A tyrosine on a loop is the only aromatic residue at this binding site on a DUF2147 domain-containing protein. Around it lie strands bearing small hydrophobic side chains and loops rich in polar ones.

Target sequence: MKFRYLMGVMLCAVQSFSYAAEITGTWKAIDDKTGYARADVEISKLNDGTYQGKVVRIHAIPNRPAHTHCSKCKGALKDVPILGLSVLSGLKPNPEKKNEFINGSILDPLTGNIYKSKATLNSRGNVLTLRGYVGTPMLGRTVSWVKVE

Starting design, an 80-residue minibinder: MNVANLSDKEFKIIEKMIKKGLKTNGELFNILVKILKKMDEDPEEIQERKSKHVYKLVKAMPGASEGILLLIKQFLPPEQ

Backbone model:
Amino acid sequence: MKFRYLMGVMLCAVQSFSYAAEITGTWKAIDDKTGYARADVEISKLNDGTYQGKVVRIHAIPNRPAHTHCSKCKGALKDVPILGLSVLSGLKPNPEKKNEFINGSILDPLTGNIYKSKATLNSRGNVLTLRGYVGTPMLGRTVSWVKVE
Amino acid sequence: MNVANLSDKEFKIIEKMIKKGLKTNGELFNILVKILKKMDEDPEEIQERKSKHVYKLVKAMPGASEGILLLIKQFLPPEQ
């Protein structure tokens, strides 16, 4: 019986199961000025190993109607529906820092602006803090997304 | 001082904001994010006790936004 061979195969399988960049799923994007959810965003992992976030639900903030179309977006994105729109793309795990994701882009569908992004997942895996910036991180803005149950 | 308490400064800030009404829910949300990140440095048992304390304070607040309530609820243990 080839017990050593089976042990080697099991170790490879364990390694495959032990990695976990657990940012996939549905997140509430919290508006940092009002504390209300603006959207639900579904994060998925693409075939190229990067993460994408698409809007799957839009929320109205009290006394402010929901924006439904990206009227200030540029080019092919001008006036597209916000529902289904990719607002987060290109994020990949930082191989040197557990729970950090780097090299992403964030689209703000209210302004049409695109920012470079990095993200950090808390130790519990239920708060994703995103830093969006232009040029240097010092000119950036931090928002937090909270995992939907 | 008990593990259920936040630092005196952090607790007084939260309590004052709750008692006087927040200028915005966004200010409370940002403060809570910072406090919960600092709690990541605590042992898990201490994190659970502090989270329950903050949740009780925020839940009693009239007009707390969905984002605030969802943020705090995420740190509570699952219900039985």

The binder meets the target mainly through helices 2 and 4. Each variant is compared with its parent sequence, the best design so far, and all mutations are in the binder. Structures and outcomes alike come from computation, with no affinities measured.

## Variant 1: G67Y and L76D

The binder's Gly67, in helix 4, shares a backbone hydrogen bond with target Gly35, while loop residue Leu76 has no lasting target contact. What happens with tyrosine and aspartate in their places?

Prediction: The pair is computed to be unfavorable, with no reliable binding geometry. Tyrosine may crowd the close approach that glycine allows.

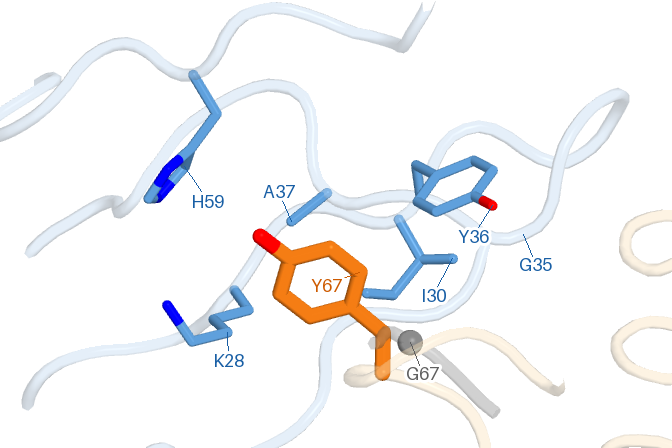
G67Y near target Gly35 and Tyr36, with the old side chain gray, the new one orange and target residues blue. The close-ups each come from a single predicted structure, whose polar contacts are dashed; some don't hold up in repeat predictions, and the text doesn't count them.

## Variant 2: G26L and Q47W

Gly26 in helix 2 skims the target loop from Asp32 to Gly35, and Gln47 in helix 3 grazes target Arg124. How do large hydrophobic replacements fare?

Prediction: This variant underperforms in silico and cannot be placed with confidence. Leucine may suit that polar loop poorly, though tryptophan could also be responsible.

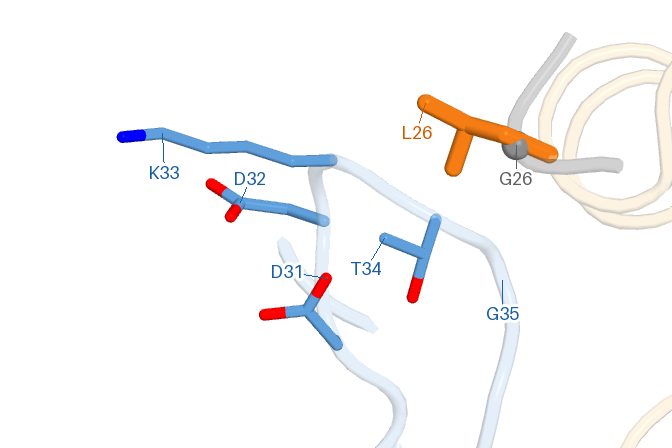
G26L beside target Asp32, Lys33 and Thr34.

## Variant 3: F29K and L70V

Phe29 in helix 2 rests on target Ile30, Ser144 and Val146, and Leu70 in helix 4 lies against target Lys28 and Val146. What do lysine and valine do here?

Prediction: The result is a poorer predicted binder of uncertain orientation. Plausibly, lysine brings charge onto a largely nonpolar patch while valine shortens the neighboring reach.

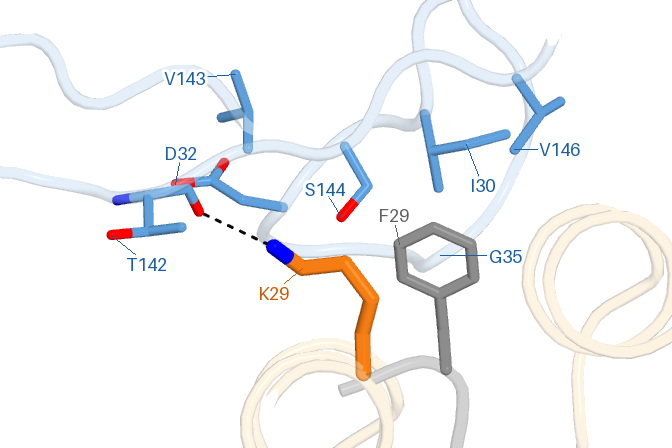
F29K with target Ile30, Ser144 and Val146.

## Variant 4: F29I, D40L and Q47F

The binder's Phe29 covers that patch, Asp40 hydrogen-bonds to target Ser123, and Gln47 brushes target Arg124. What if they become isoleucine, leucine and phenylalanine?

Prediction: The combination is predicted to be damaging. No dependable complex emerges, so the lost ring and lost polar groups are only candidate causes.

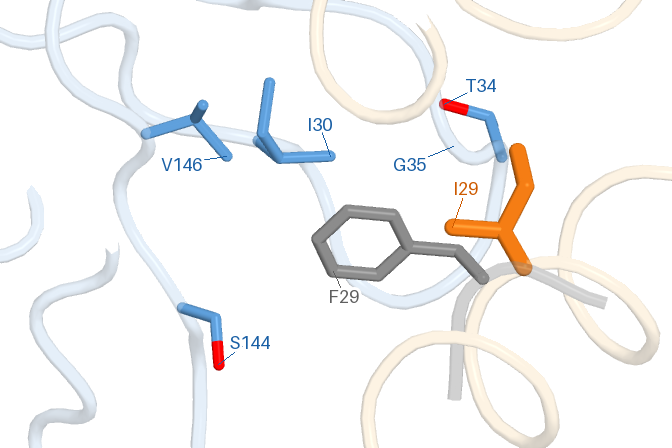
F29I near target Ile30 and Val146, overlaid on the parent's pose.

## Variant 5: E66R and L71E

In helix 4, Glu66 forms a salt bridge with target Lys28, and Leu71 touches target Val146. What follows from reversing one charge and adding another?

Prediction: A weaker binder is expected, with no settled placement. Arginine could repel Lys28, and glutamate would be costly to bury against valine.

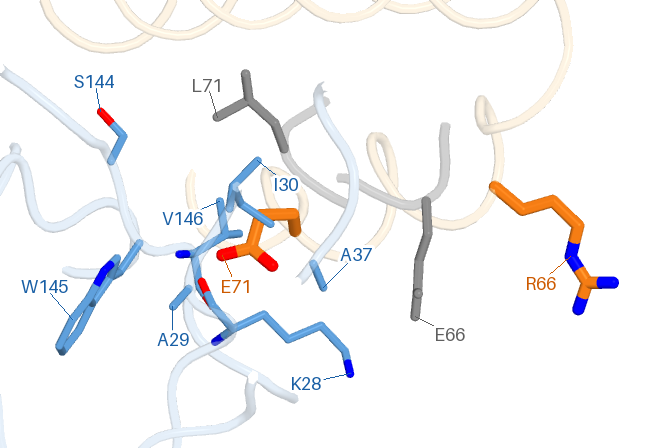
L71E and E66R near target Val146 and Lys28, overlaid on the parent's pose.

## Variant 6: E66D and L71K

Suppose Glu66, the partner of target Lys28, shortens to aspartate, while Leu71, beside target Val146, becomes lysine. How does the binder respond?

Prediction: It underperforms in silico, leaving its position unresolved. Charge at position 71 is again a suspect, but the mutations cannot be judged separately.

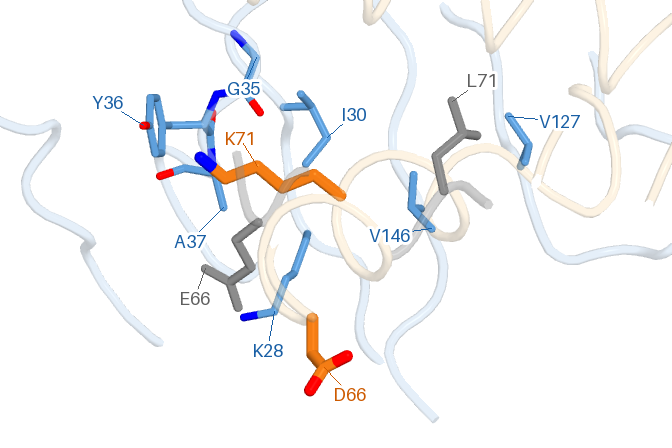
E66D and L71K near target Lys28 and Val146, overlaid on the parent's pose.

## Variant 7: N25H, G26L and L71W

The binder's Asn25 and Gly26 lightly touch the target loop around Thr34, and Leu71 meets target Val146. What does enlarging all three do?

Prediction: The change is computed to be unfavorable and yields no trustworthy arrangement. Crowding at either surface is a possible reason.

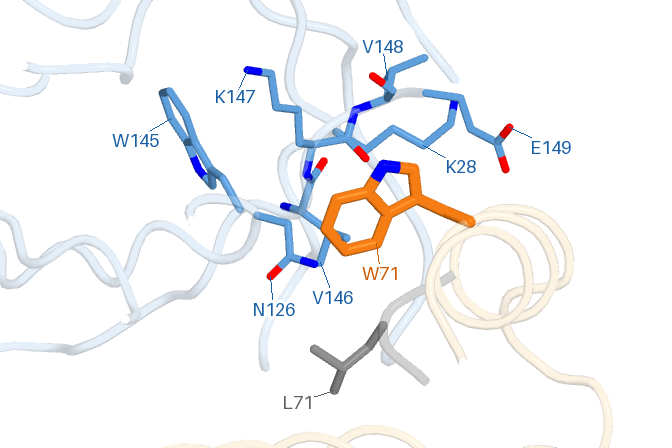
L71W near target Val146 and Lys147, overlaid on the parent's pose.

## Variant 8: Q47N and E66Y

The binder's Gln47 just reaches target Arg124, while Glu66 pairs with target Lys28. How do asparagine and tyrosine compare?

Prediction: They make a poorer predicted binder, without a clear docking position. A bulky neutral ring may fit position 66 less well than an acid.

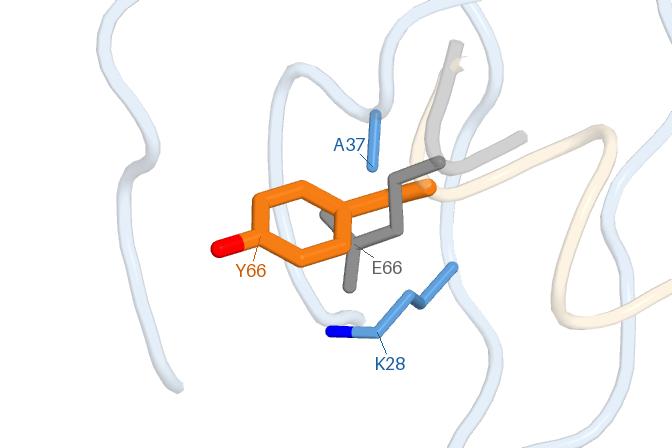
E66Y beside target Lys28 and Ala37.

## Variant 9: S65N and F75L

Ser65, on a binder loop, nestles against target Gly35 and Tyr36 and hydrogen-bonds to the Gly35 backbone. Phe75 in helix 4 grazes target Arg124. What about asparagine and leucine?

Prediction: Binding is expected to weaken, and the geometry is uncertain. Asparagine may fail to reproduce the compact hydrogen bond of serine.

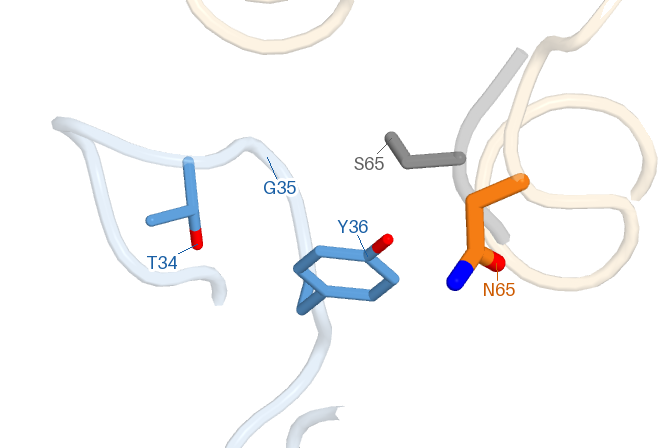
S65N with target Thr34, Gly35 and Tyr36.

## Variant 10: G26N and F29M

The binder's Gly26 skirts the target's Lys33 loop, and Phe29 spans target Ile30, Ser144 and Val146. What comes of asparagine and a flexible methionine?

Prediction: The pair is predicted to be tolerated, ranking about level with the parent sequence, which is kept. Asn26 lies against target Lys33 with a hydrogen bond between their backbones, and binder Asn25 bonds to the target's Thr34 backbone. Met29 retains only Ile30, and the binder's Glu66 loses its salt bridge. Gains along the loop may offset losses on the strands.

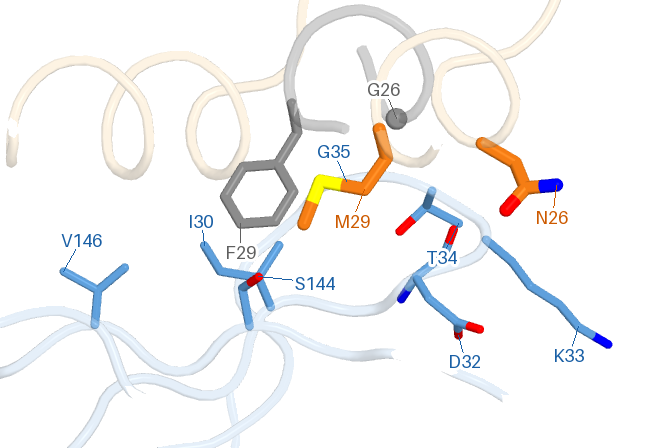
F29M and G26N with target Ile30, Lys33 and Thr34.

## Variant 11: D40N and K73I

Asp40 in helix 2 hydrogen-bonds to target Ser123, and Lys73 in helix 4 has a glancing contact with target Glu149. What if both lose their charges?

Prediction: This is predicted to be damaging, with no convincing bound structure. The charges may help orient the binder, but the contacts do not settle it.

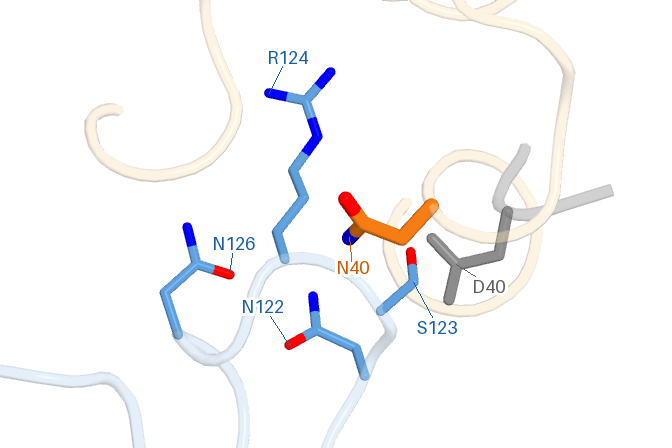
D40N near target Ser123 and Arg124, overlaid on the parent's pose.

## Variant 12: N25I, S65G and L76Y

The binder's Asn25 brushes target Thr34 and Gly35, Ser65 bonds to the Gly35 backbone, and Leu76 has no regular partner. How do isoleucine, glycine and tyrosine perform?

Prediction: Together they underperform in silico, and placement is unreliable. Losing the serine hydroxyl could loosen the hold on the loop.

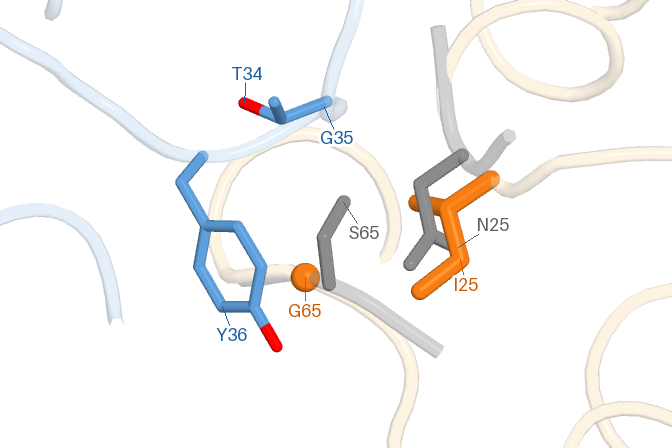
S65G and N25I beside target Thr34, Gly35 and Tyr36.

## Variant 13: E66D, I72V and F75H

Along helix 4, Glu66 pairs with target Lys28, Ile72 makes no consistent target contact, and Phe75 skims target Arg124. What do aspartate, valine and histidine bring?

Prediction: This is a far better predicted binder, and it becomes the parent sequence. Asp66 leaves Lys28 to lie against target Tyr36 and hydrogen-bond to the Ala37 backbone. His75 leans on Arg124, while Val72 still has no target partner. The binder's Asp40 trades its Ser123 bond for a salt bridge with Arg124, and Gln74 loses its packing against target Asn126.

The shorter acid may fit the loop more closely, which would point to L71K as the trouble in variant 6. Still, none of the three mutations is tested alone.

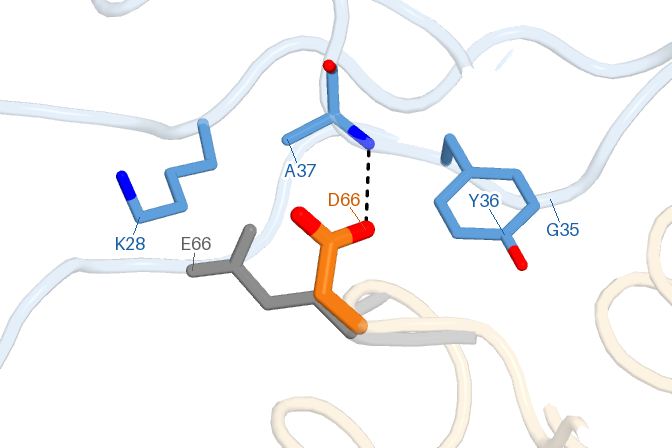
E66D with target Lys28, Tyr36 and Ala37.

## Variant 14: E48K and H75F

Glu48 in helix 3 has no stable target contact, and His75 rests against target Arg124. What happens when the first reverses charge and the second returns to phenylalanine?

Prediction: The pair is predicted to be advantageous, and both mutations carry forward. Phe75 now contacts target Arg124, Asn126 and Val127, and its backbone hydrogen-bonds to Arg124. Binder Asn30 gains a bond to the target's Asp32 backbone, though Gln47 loses one to Arg124 and the Gln74 backbone loses one to Asn126.

The ring that only grazed the target at the start seems better seated in this background. Lys48 finds no target partner, but an indirect contribution is possible.

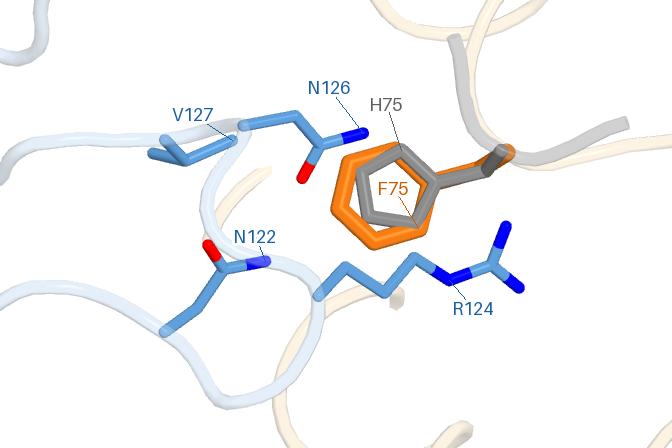
H75F with target Arg124, Asn126 and Val127.

## Variant 15: G26S and Q74E

The binder's Gly26 sits at the edge of the target's Lys33 loop. Gln74 hydrogen-bonds to target Asn126 and the Lys147 backbone, and through its own backbone to Arg124. What is the effect of serine and glutamate?

Prediction: A much weaker binder is expected, so the parent sequence stays. Ser26 bonds to the Lys33 backbone, but Glu74 exchanges the glutamine's network for a backbone bond to Asn126 and contact with target Val146. Binder Phe29 also loses Val146. Glutamate's side chain cannot donate hydrogen bonds as glutamine's does, a likely cost, although serine may share the blame.

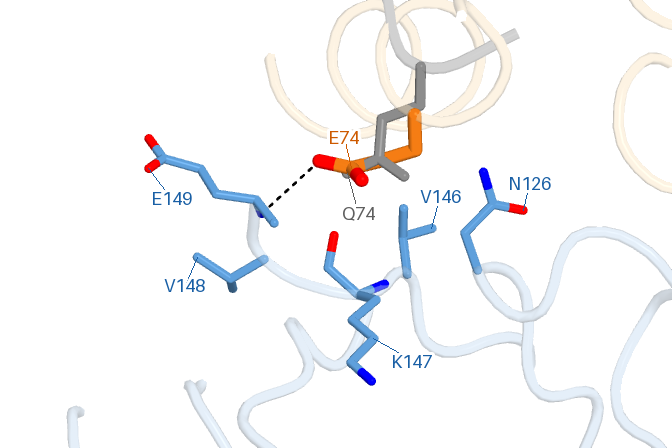
Q74E with target Asn126, Val146 and Lys147.

## Variant 16: L70G and F75I

The binder's Leu70 lies across target Lys28 and Val146, and Phe75 fits against target Arg124, Asn126 and Val127. How do glycine and isoleucine fare?

Prediction: They are computed to be strongly unfavorable and are dropped. Gly70 keeps only faint contact with Val146, as does Ile75 with Arg124. Helix 4 probably loses too much packing for new hydrogen bonds from binder Asp40 and Gln47 to compensate.

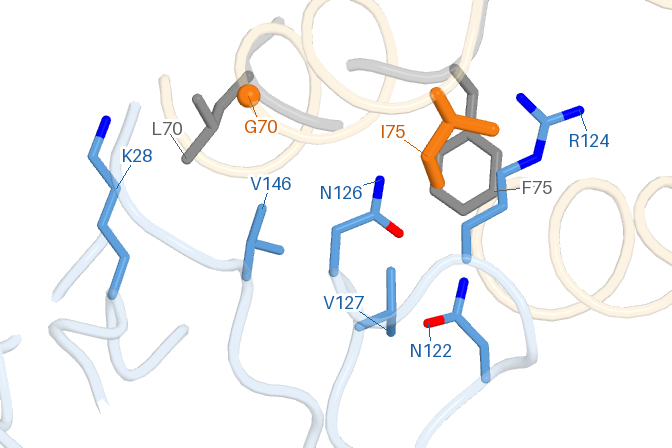
F75I and L70G with target Lys28, Arg124, Val127 and Val146.

## Variant 17: L22K and K37V

Leu22, on a binder loop, makes no persistent target contact. Lys37 in helix 2 touches target Asn122 and hydrogen-bonds to Thr129. What do lysine and valine change?

Prediction: This variant outperforms its parent in silico, and both mutations are kept. Val37 gives up the Thr129 bond, retains Asn122 and adds target Val127. Binder Phe29 gains contact with target Gly35, while Phe75 loses its backbone bond to Arg124. A nonpolar fit between the valines may explain the gain, though Lys22 could contribute without touching the target.

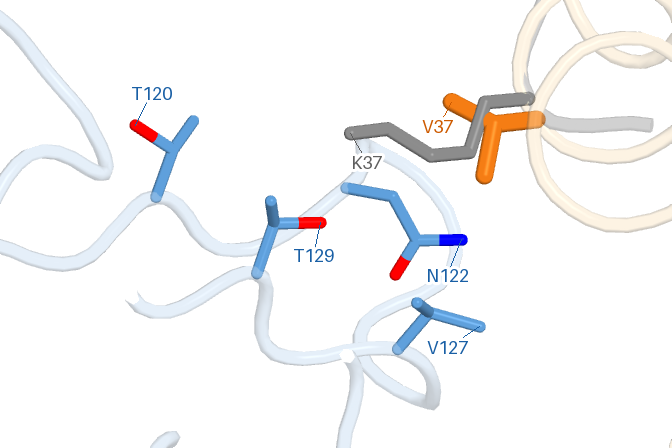
K37V with target Asn122, Val127 and Thr129.

## The final design

Variant 17 is the best overall and a far better predicted binder than the start, with a confidently modelled interface. It carries L22K, K37V, E48K, E66D and I72V.

Final sequence: MNVANLSDKEFKIIEKMIKKGKKTNGELFNILVKILVKMDEDPEEIQKRKSKHVYKLVKAMPGASDGILLLVKQFLPPEQ

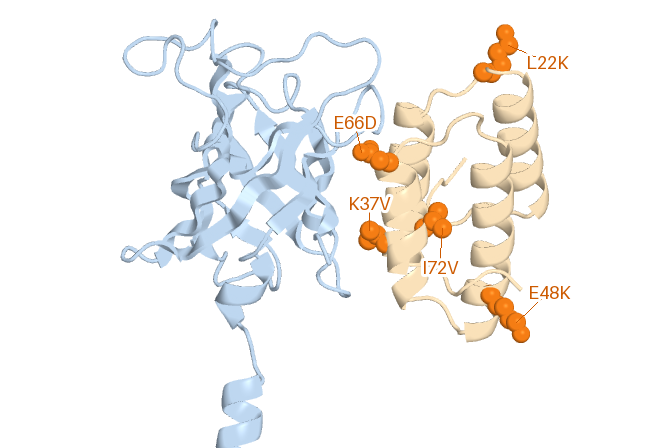
The final complex, with the target pale blue, the binder pale orange and side chains that differ from the start as orange spheres.

## What this target wants

Because mutations came in groups, preferences at single positions are inferences. Over the target's strands, the predictions favor nonpolar binder side chains: Phe29 and Leu70 around Val146, Val33 against Ser144, and Val37 and an aromatic Phe75 beside Val127.

At the target's Tyr36 loop, they favor compact residues that hydrogen-bond to its backbone, namely the binder's Ser65, Asp66 and Gly67, with Asn30 reaching target Asp32. Across the site, they favor an acid at binder position 40 for target Arg124, and glutamine at 74 for target Asn126 and Lys147.

The predictions argue against charge at binder positions 29, 71 and 74, bulky residues at 26, 66 and 67, replacing Ser65, and trimming Leu70 or swapping the ring at 75 for an aliphatic side chain.